# Fitting a helical minibinder to a beta-helix surface

A protein face built from strands poses a chemical problem when charged groups lie beside aromatic rings: a partner must cover the rings without depriving the charges of favorable surroundings. The target here, a bacterial right-handed parallel beta-helix repeat-containing protein, presents such a face to an 89-residue minibinder.

Target sequence: MNPNVRACIAYVAGRLILGKNSSSIFDYSQSKHISLSGTVQERNVNVYDYDRSCHFHGSGSGGNFGLYDDGVSGHVDLKINGNKFEGYDHSSSCHFEGTARGNDISLYDFGDSAHFDFSF

Starting binder sequence: QSLKEKYLKLFKREYPGASEKAYDVTKEVIERVEANPDMSRREMNILAYDLAMKEGLSMSDQMAIERTLMKFFNEFKAREAAKKGIKNN

Predicted complex (target, then binder):
């Protein structure tokens, strides 16, 4: 999965699960803060990624989200249940799953077969 | 034991709660990869996703299929490279 698509997923899932309002997320795999901003609500997700100068956006209902990343021109399916999330990244044709707790988000990327960690 | 038998046995062992249709999708994708050894990982994943969606499988079933197929694909491609005398990284 594209590293910044992964960061956008973690940011959106993290804000929805943890109730955080932040203009960045720390990516431990890249050892840097990713500047992200915008609306993250169930019925309106519109996030701007300053690194890629593009939007990550869509909407959801009942914890199920249809999202789209302008940078890779790909859909992302996201499902949230409690502190857990899972989904499918159409741009890499792989699933992901993860959890959010406290300030931390852990994401497993099936395409890379690895865990990726983020924090607010 | 063939790679198909190995990975279908692994699927049942690791995912005993998965639907029978998830097993059938896993089996079909393995068969199609073996019938077309040049299939890429991305092509395999798209095929698996399309078949799973056609059967209305849960995301849990879809992830079980993908985990099994990714392991199968790595071993299958390693064996195919060995047959051609190509070292695989």
């Amino acid at each position: 999965m594209n590293p910044n698509v992964r960061a956008c997923i973690a940011y959106v899932a993290g804000r929805l699960i943890l109730g955080k309002n932040s203009s960045s997320i720390f990516d431990y795999s890249q050892s840097k803060h990713i500047s992200l901003s915008g609306t993250v609500q169930e019925r309106n997700v519109n996030v701007y990624d300053y690194d890629r100068s593009c939007h990550f956006h869509g909407s959801g209902s009942g914890g199920n989200f249809g999202l789209y990343d302008d940078g890779v021109s790909g859909h992302v399916d996201l499902k949230i249940n409690g502190n857990k999330f899972e989904g499918y990244d159409h741009s890499s044709s792989c699933h992901f799953e993860g959890t959010a707790r406290g300030n931390d988000i852990s994401l497993y990327d099936f395409g890379d077969s690895a865990h990726f960690d983020f924090s607010f | 034991q063939s790679l198909k038998e190995k990975y279908l046995k692994l699927f049942k062992r690791e995912y005993p709660g998965a639907s029978e249709k998830a097993y059938d999708v896993t089996k079909e994708v393995i068969e199609r990869v073996e019938a077309n050894p040049d299939m890429s990982r991305r092509e395999m994943n798209i095929l698996a996703y399309d078949l799973a969606m056609k059967e209305g499988l849960s995301m849990s079933d879809q992830m079980a299929i993908e985990r099994t197929l990714m392991k199968f694909f790595n071993e299958f491609k390693a064996r195919e490279a060995a047959k051609k005398g190509i070292k695989n990284n």

All structures and binding outcomes here are computed estimates, untested by experiment.

The binder meets the target through helices 3 and 4. The target's strands supply acidic D77, E86 and E97, basic K79, and the rings of Y88, H95 and Y108, while its loops add H90, S92 and F110. Each round makes one substitution in the baseline, the best binder so far.

## Y49->K

Q: Does Y49->K reduce the binder's affinity for the target?

A: Yes, predicted affinity falls. On helix 3, Y49 hydrogen-bonds to target D77 and rests against Y88 and H90. Lysine could in principle pair with the aspartate, but probably cannot replace the ring's broad contact. The variant has no reliable modeled placement.

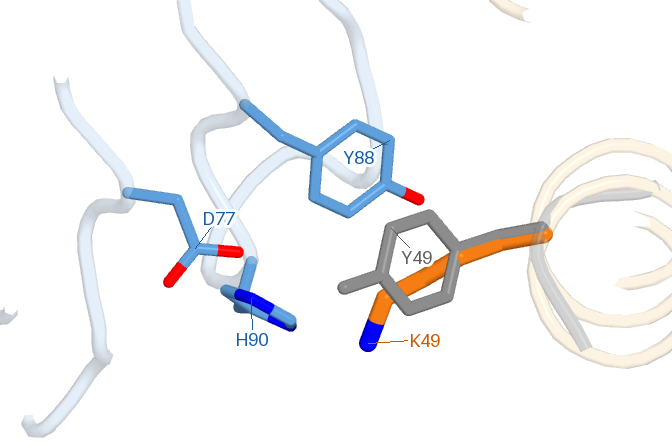
Y49->K is overlaid near target D77, Y88 and H90, with the old side chain gray, the new one orange and target residues blue. Each close-up shows one of several predicted models, with close polar atoms joined by dashes; the discussion ignores those that don't recur across predictions.

## E66->D

Q: Would E66->D hurt the binder's grip?

A: Yes, it is expected to weaken binding. E66, on helix 4, touches target C94, H95 and F110 and hydrogen-bonds to H95's side chain and backbone. Aspartate keeps the charge with less reach and may fall short, though its contacts are uncertain.

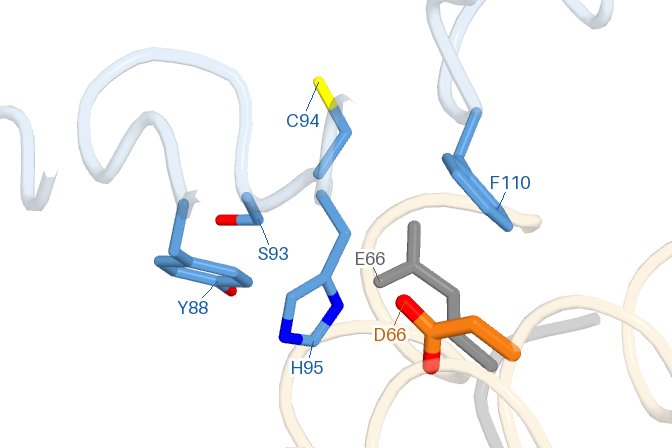
E66->D is shown with target C94, H95 and F110.

## M59->Q

Q: Does M59->Q compromise binding relative to the baseline?

A: Yes, the prediction is worse. M59, on helix 4, lies across target E86, G87 and H95. Glutamine's position is unresolved, but its polar amide may tolerate this packing less well than methionine does.

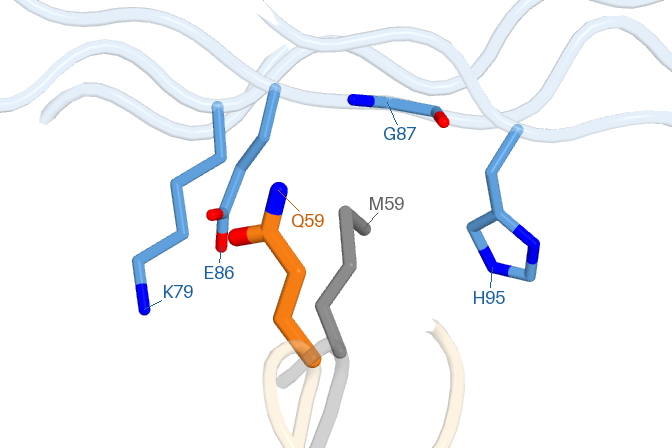
M59->Q is overlaid beside target E86, G87 and H95.

## I46->L

Q: Is I46->L worth making?

A: Probably not; binding is predicted to fall. I46, on helix 3, only grazes target S93, and the leucine variant cannot be placed with confidence. The contacts do not explain this loss.

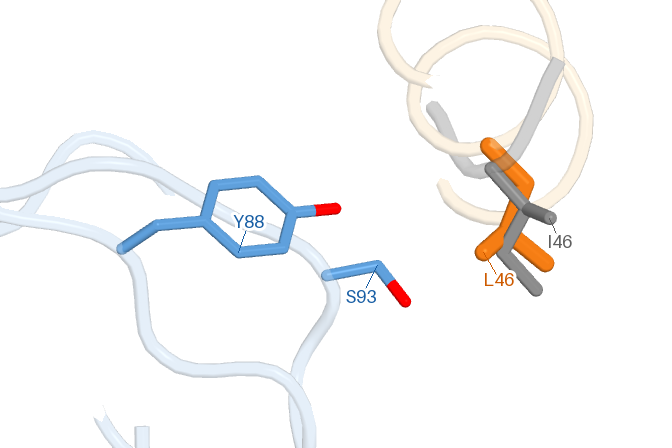
I46->L appears with target Y88 and S93.

## M63->V

Q: Does M63->V make this a weaker binder?

A: Yes, weaker as modeled. From helix 4, M63 reaches target E86, H95, E97 and F110. Short, branched valine probably cannot span that patch and is less suited to a helix, though no dependable structure confirms either explanation.

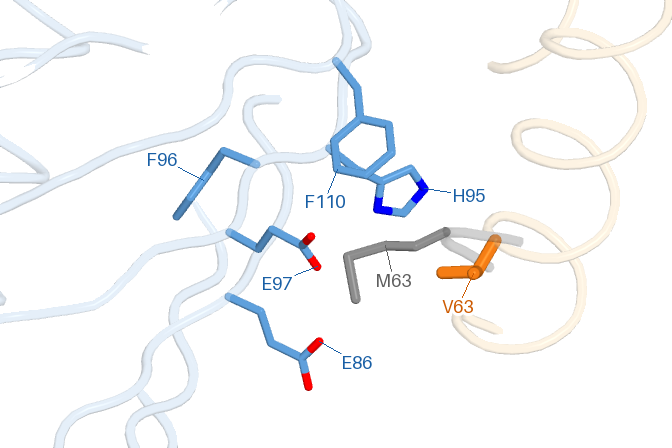
M63->V is drawn among target E86, H95, E97 and F110.

## R67->K

Q: Does R67->K lower affinity for the target?

A: No, predicted affinity stays about the same. R67, on helix 4, forms a salt bridge with target E97 and leans on Y108 and F110. Lysine's positive charge may serve similarly, although its contacts are uncertain. With no gain, the baseline keeps arginine.

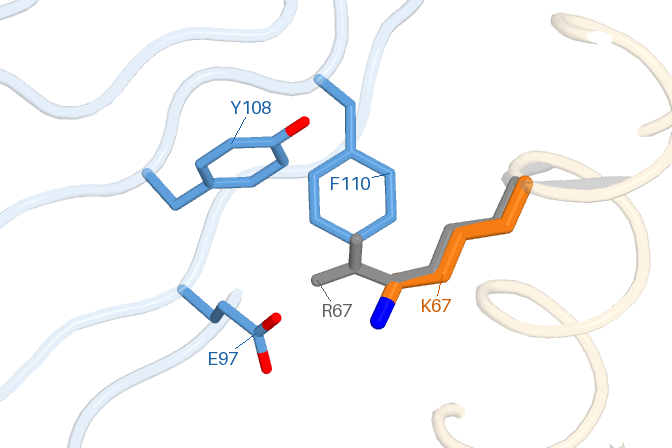
R67->K is shown beside target E97, Y108 and F110.

## N45->M

Q: Would N45->M loosen the binder's hold?

A: Yes, a weaker hold is predicted. N45, on helix 3, touches target S93 and hydrogen-bonds to its backbone. Methionine lacks the amide suited to that bond, a possible cause, although the variant's placement is unclear. The starting design remains the baseline.

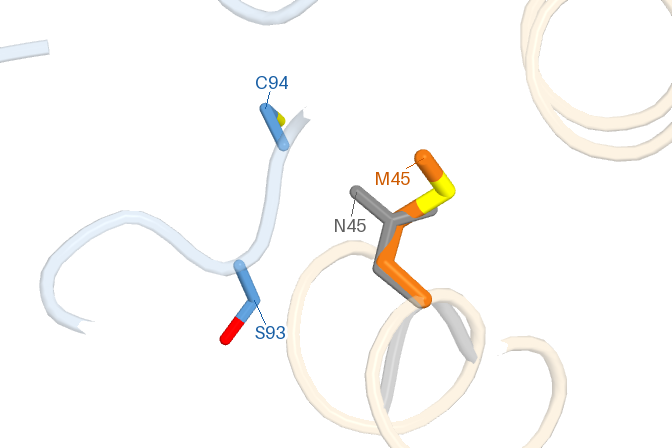
N45->M is overlaid near target S93 and C94.

## M70->D

Q: Does M70->D compromise binding compared with the baseline?

A: No, it brings a large predicted improvement and is carried forward. M70, on helix 4, only brushes target F110, whereas D70 hydrogen-bonds to target Y108 and sits against both rings. A carboxylate is a good acceptor for a tyrosine hydroxyl, which plausibly helps.

Other shifts may contribute. Binder R67 gains a salt bridge to target E86, and binder M59 meets target K79. Binder R42 moves its hydrogen bond from the backbone of target S91 to that of S92, while binder N45 loses contact with target S93.

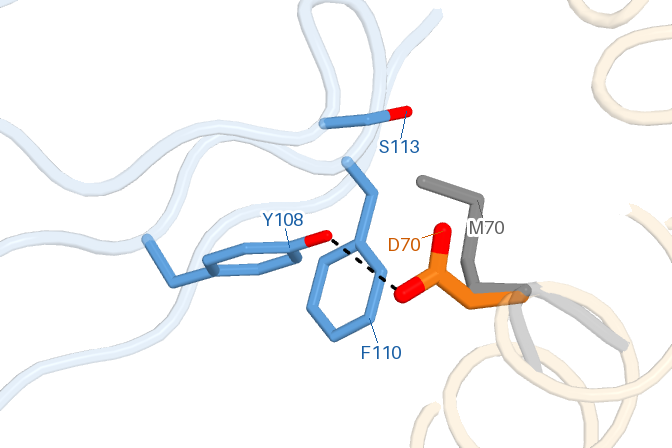
M70->D is shown with target Y108, F110 and S113, the old binder overlaid on the variant's pose.

## Y49->F

Q: Consider Y49->F. Is it worthwhile?

A: Probably not; predicted binding falls sharply. In this baseline, Y49 rests against target Y88 without its earlier bond to D77. Phenylalanine removes only the hydroxyl, which suggests that this group matters, but neither the baseline contacts nor the uncertain variant structure shows why.

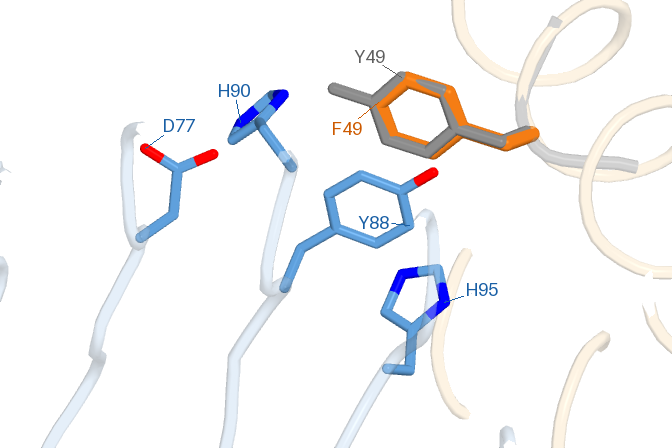
Y49->F appears among target D77, Y88, H90 and H95.

## Y49->L

Q: Does Y49->L yield a weaker binder?

A: Yes, far weaker by prediction. Leucine replaces the ring that meets target Y88, and no trustworthy arrangement emerges. Alongside lysine and phenylalanine, this suggests that the position needs tyrosine's particular chemistry, beyond simple hydrophobicity.

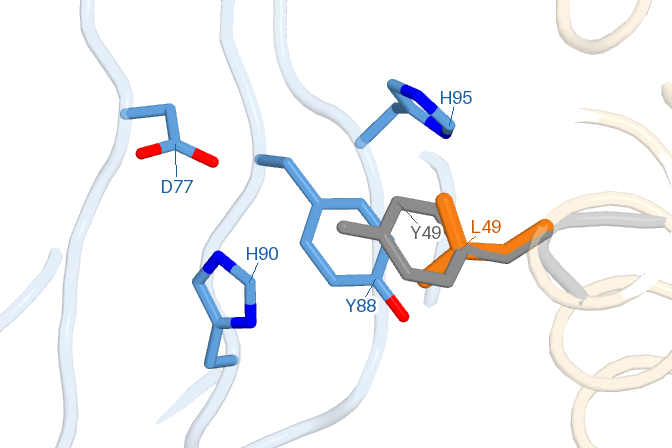
Y49->L is overlaid among target D77, Y88, H90 and H95.

## R42->N

Q: Does R42->N reduce the binder's affinity?

A: Yes, computed affinity drops greatly. R42, on helix 3, hydrogen-bonds to the backbone of target S92. Asparagine also donates hydrogen bonds, but it is uncharged and may be too short to reach that loop. Its own contacts remain unresolved.

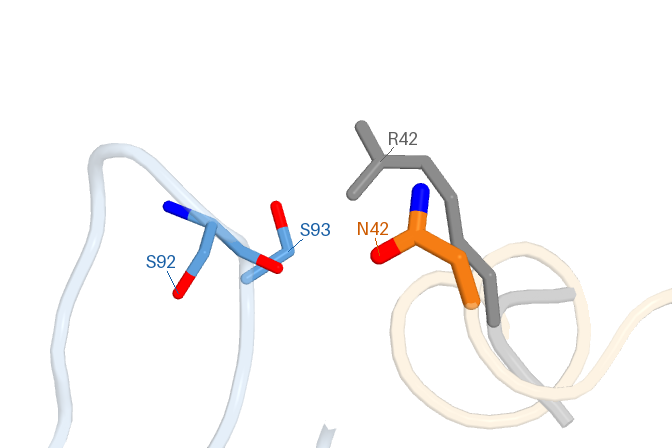
R42->N is drawn with target S92 and S93.

## E66->Q

Q: Would E66->Q hurt the binder's grip on the target?

A: No, the predicted grip improves greatly, and Q66 joins D70 in the baseline. Both side chains lie against target H95 and F110, and glutamine actually loses the hydrogen bond to H95. The benefit may come from removing a charge that is costly to bury, especially near the target's acidic residues.

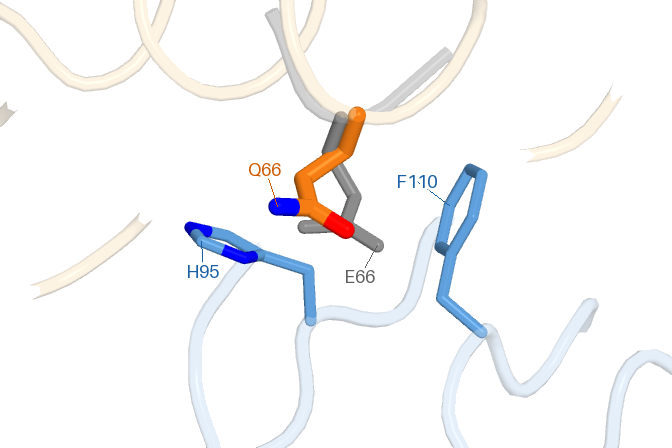
E66->Q is shown beside target H95 and F110.

## M63->Y

Q: Does M63->Y compromise binding?

A: Yes, the modeled loss is severe. Flexible M63 fits among target E86, H95, E97 and F110. A rigid tyrosine ring may crowd that space, though the variant's geometry is too uncertain to establish a clash.

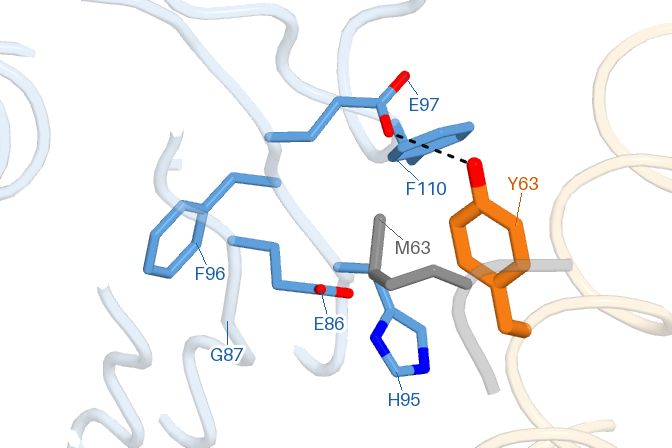
M63->Y appears with target E86, H95, E97 and F110.

## M63->W

Q: Is M63->W worth trying?

A: Probably not; a large fall in binding is expected. Tryptophan is bulkier still and gives no convincing placement. As with tyrosine, the likely difficulty is fitting a flat ring where methionine bends against target H95 and F110.

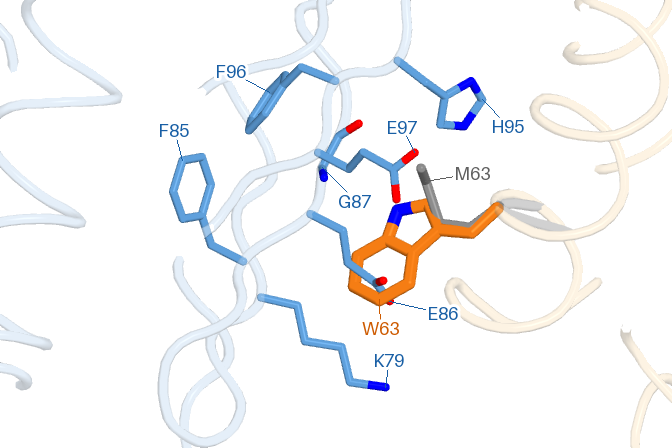
M63->W is overlaid near target E86, H95, F96 and E97.

## R67->V

Q: Does R67->V make the binder weaker?

A: Yes, predicted binding is much weaker. R67 now forms salt bridges with target E86 and E97 while touching F110. Wherever valine settles, which is unclear, it cannot make those bridges, and that probably accounts for the loss.

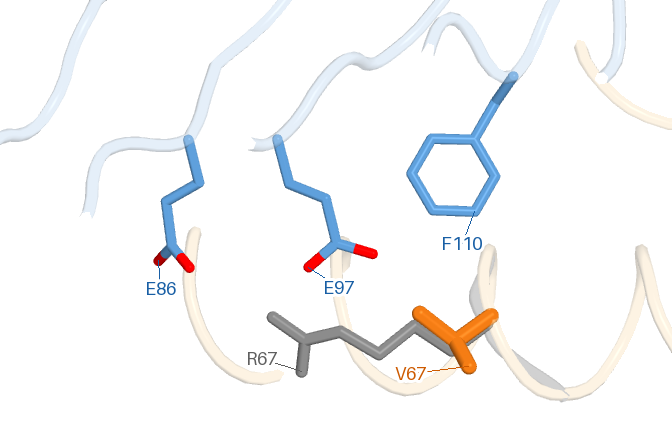
R67->V is overlaid beside target E86, E97 and F110.

## R67->D

Q: Does R67->D reduce affinity for the target?

A: Yes, the computed reduction is large. Although not reliably placed, aspartate would likely repel target E86 and E97, arginine's salt-bridge partners. Lysine's earlier tolerance and valine's loss also point to a need for positive charge.

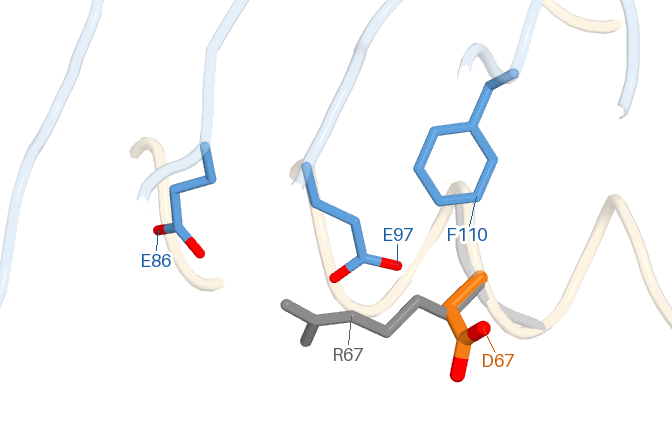
R67->D is overlaid near target E86, E97 and F110.

## Q66->M

Q: Would Q66->M weaken the binder's hold?

A: No, it is predicted to strengthen it, so M66 enters the baseline. Methionine keeps glutamine's contacts with target H95 and F110, and its nonpolar chain probably suits those rings better. This fits the whole series: short, charged aspartate fares worse than glutamate, while neutral glutamine and then methionine fare better.

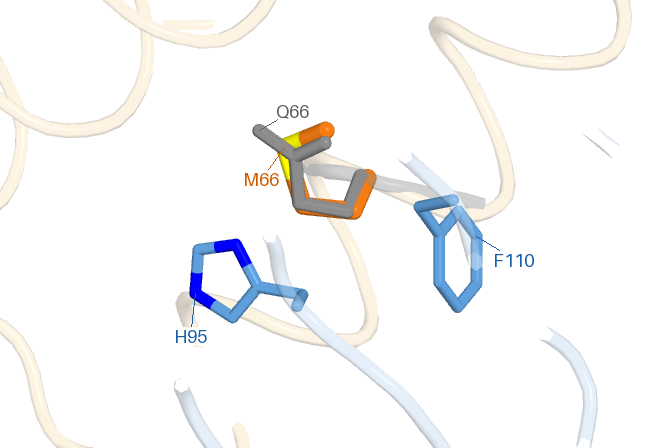
Q66->M is drawn with target H95 and F110.

## M63->Q

Q: Does M63->Q compromise binding relative to the baseline?

A: Yes, predicted binding suffers heavily, so M63 stays. Q63 still touches target E86 and adds a hydrogen bond to the F96 backbone, but loses contact with H95, E97 and F110. Binder R67 gains packing against target E97. These additions apparently cannot repay the loss of methionine's broad contact.

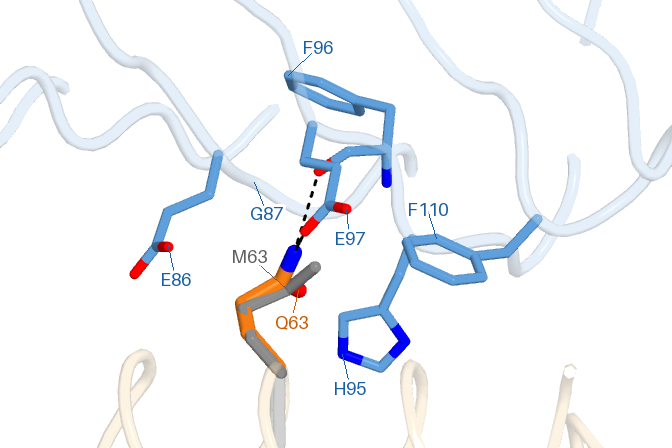
M63->Q appears among target E86, H95, F96, E97 and F110.

## What the target wants from a binder

The best design carries M70->D and E66->M, the latter reached through glutamine. It is predicted to bind far better than the start, with a confidently modeled interface.

Final binder sequence: QSLKEKYLKLFKREYPGASEKAYDVTKEVIERVEANPDMSRREMNILAYDLAMKEGLSMSDQMAIMRTLDKFFNEFKAREAAKKGIKNN

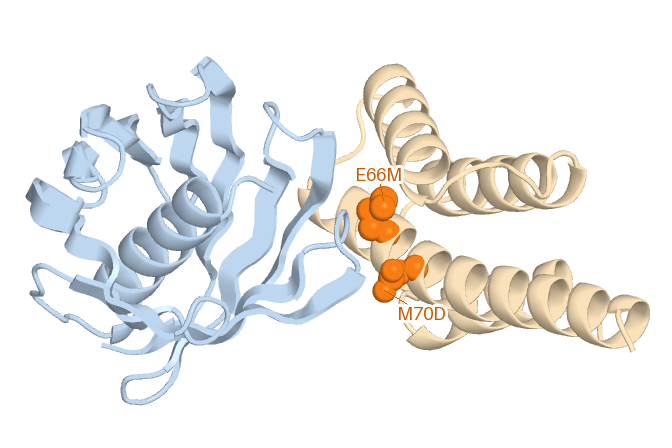
The final complex shows the target in pale blue and the binder in pale orange, with the substituted side chains M66 and D70 as orange spheres.

On binder helix 4, the predictions favor flexible, nonpolar methionines: M63 and M66 against target H95 and F110, and M59 over target K79, E86 and G87. Beside them, they favor a long, positive side chain at 67 for target E86 and E97, and aspartate at 70 for target Y108. Binder S60 and Q62 hydrogen-bond to target K79 and H95 respectively, though no round tests them.

On helix 3, the predictions favor keeping Y49 against target Y88 and H95, along with I46. They also favor R42 and N45, which in the final model bond to the backbones of target S92 and F110 respectively.

The predictions argue against a negative charge at 66 or 67, valine at 67, and glutamine at 59. They also disfavor short, polar or aromatic replacements at 63, and removal of even the hydroxyl from Y49.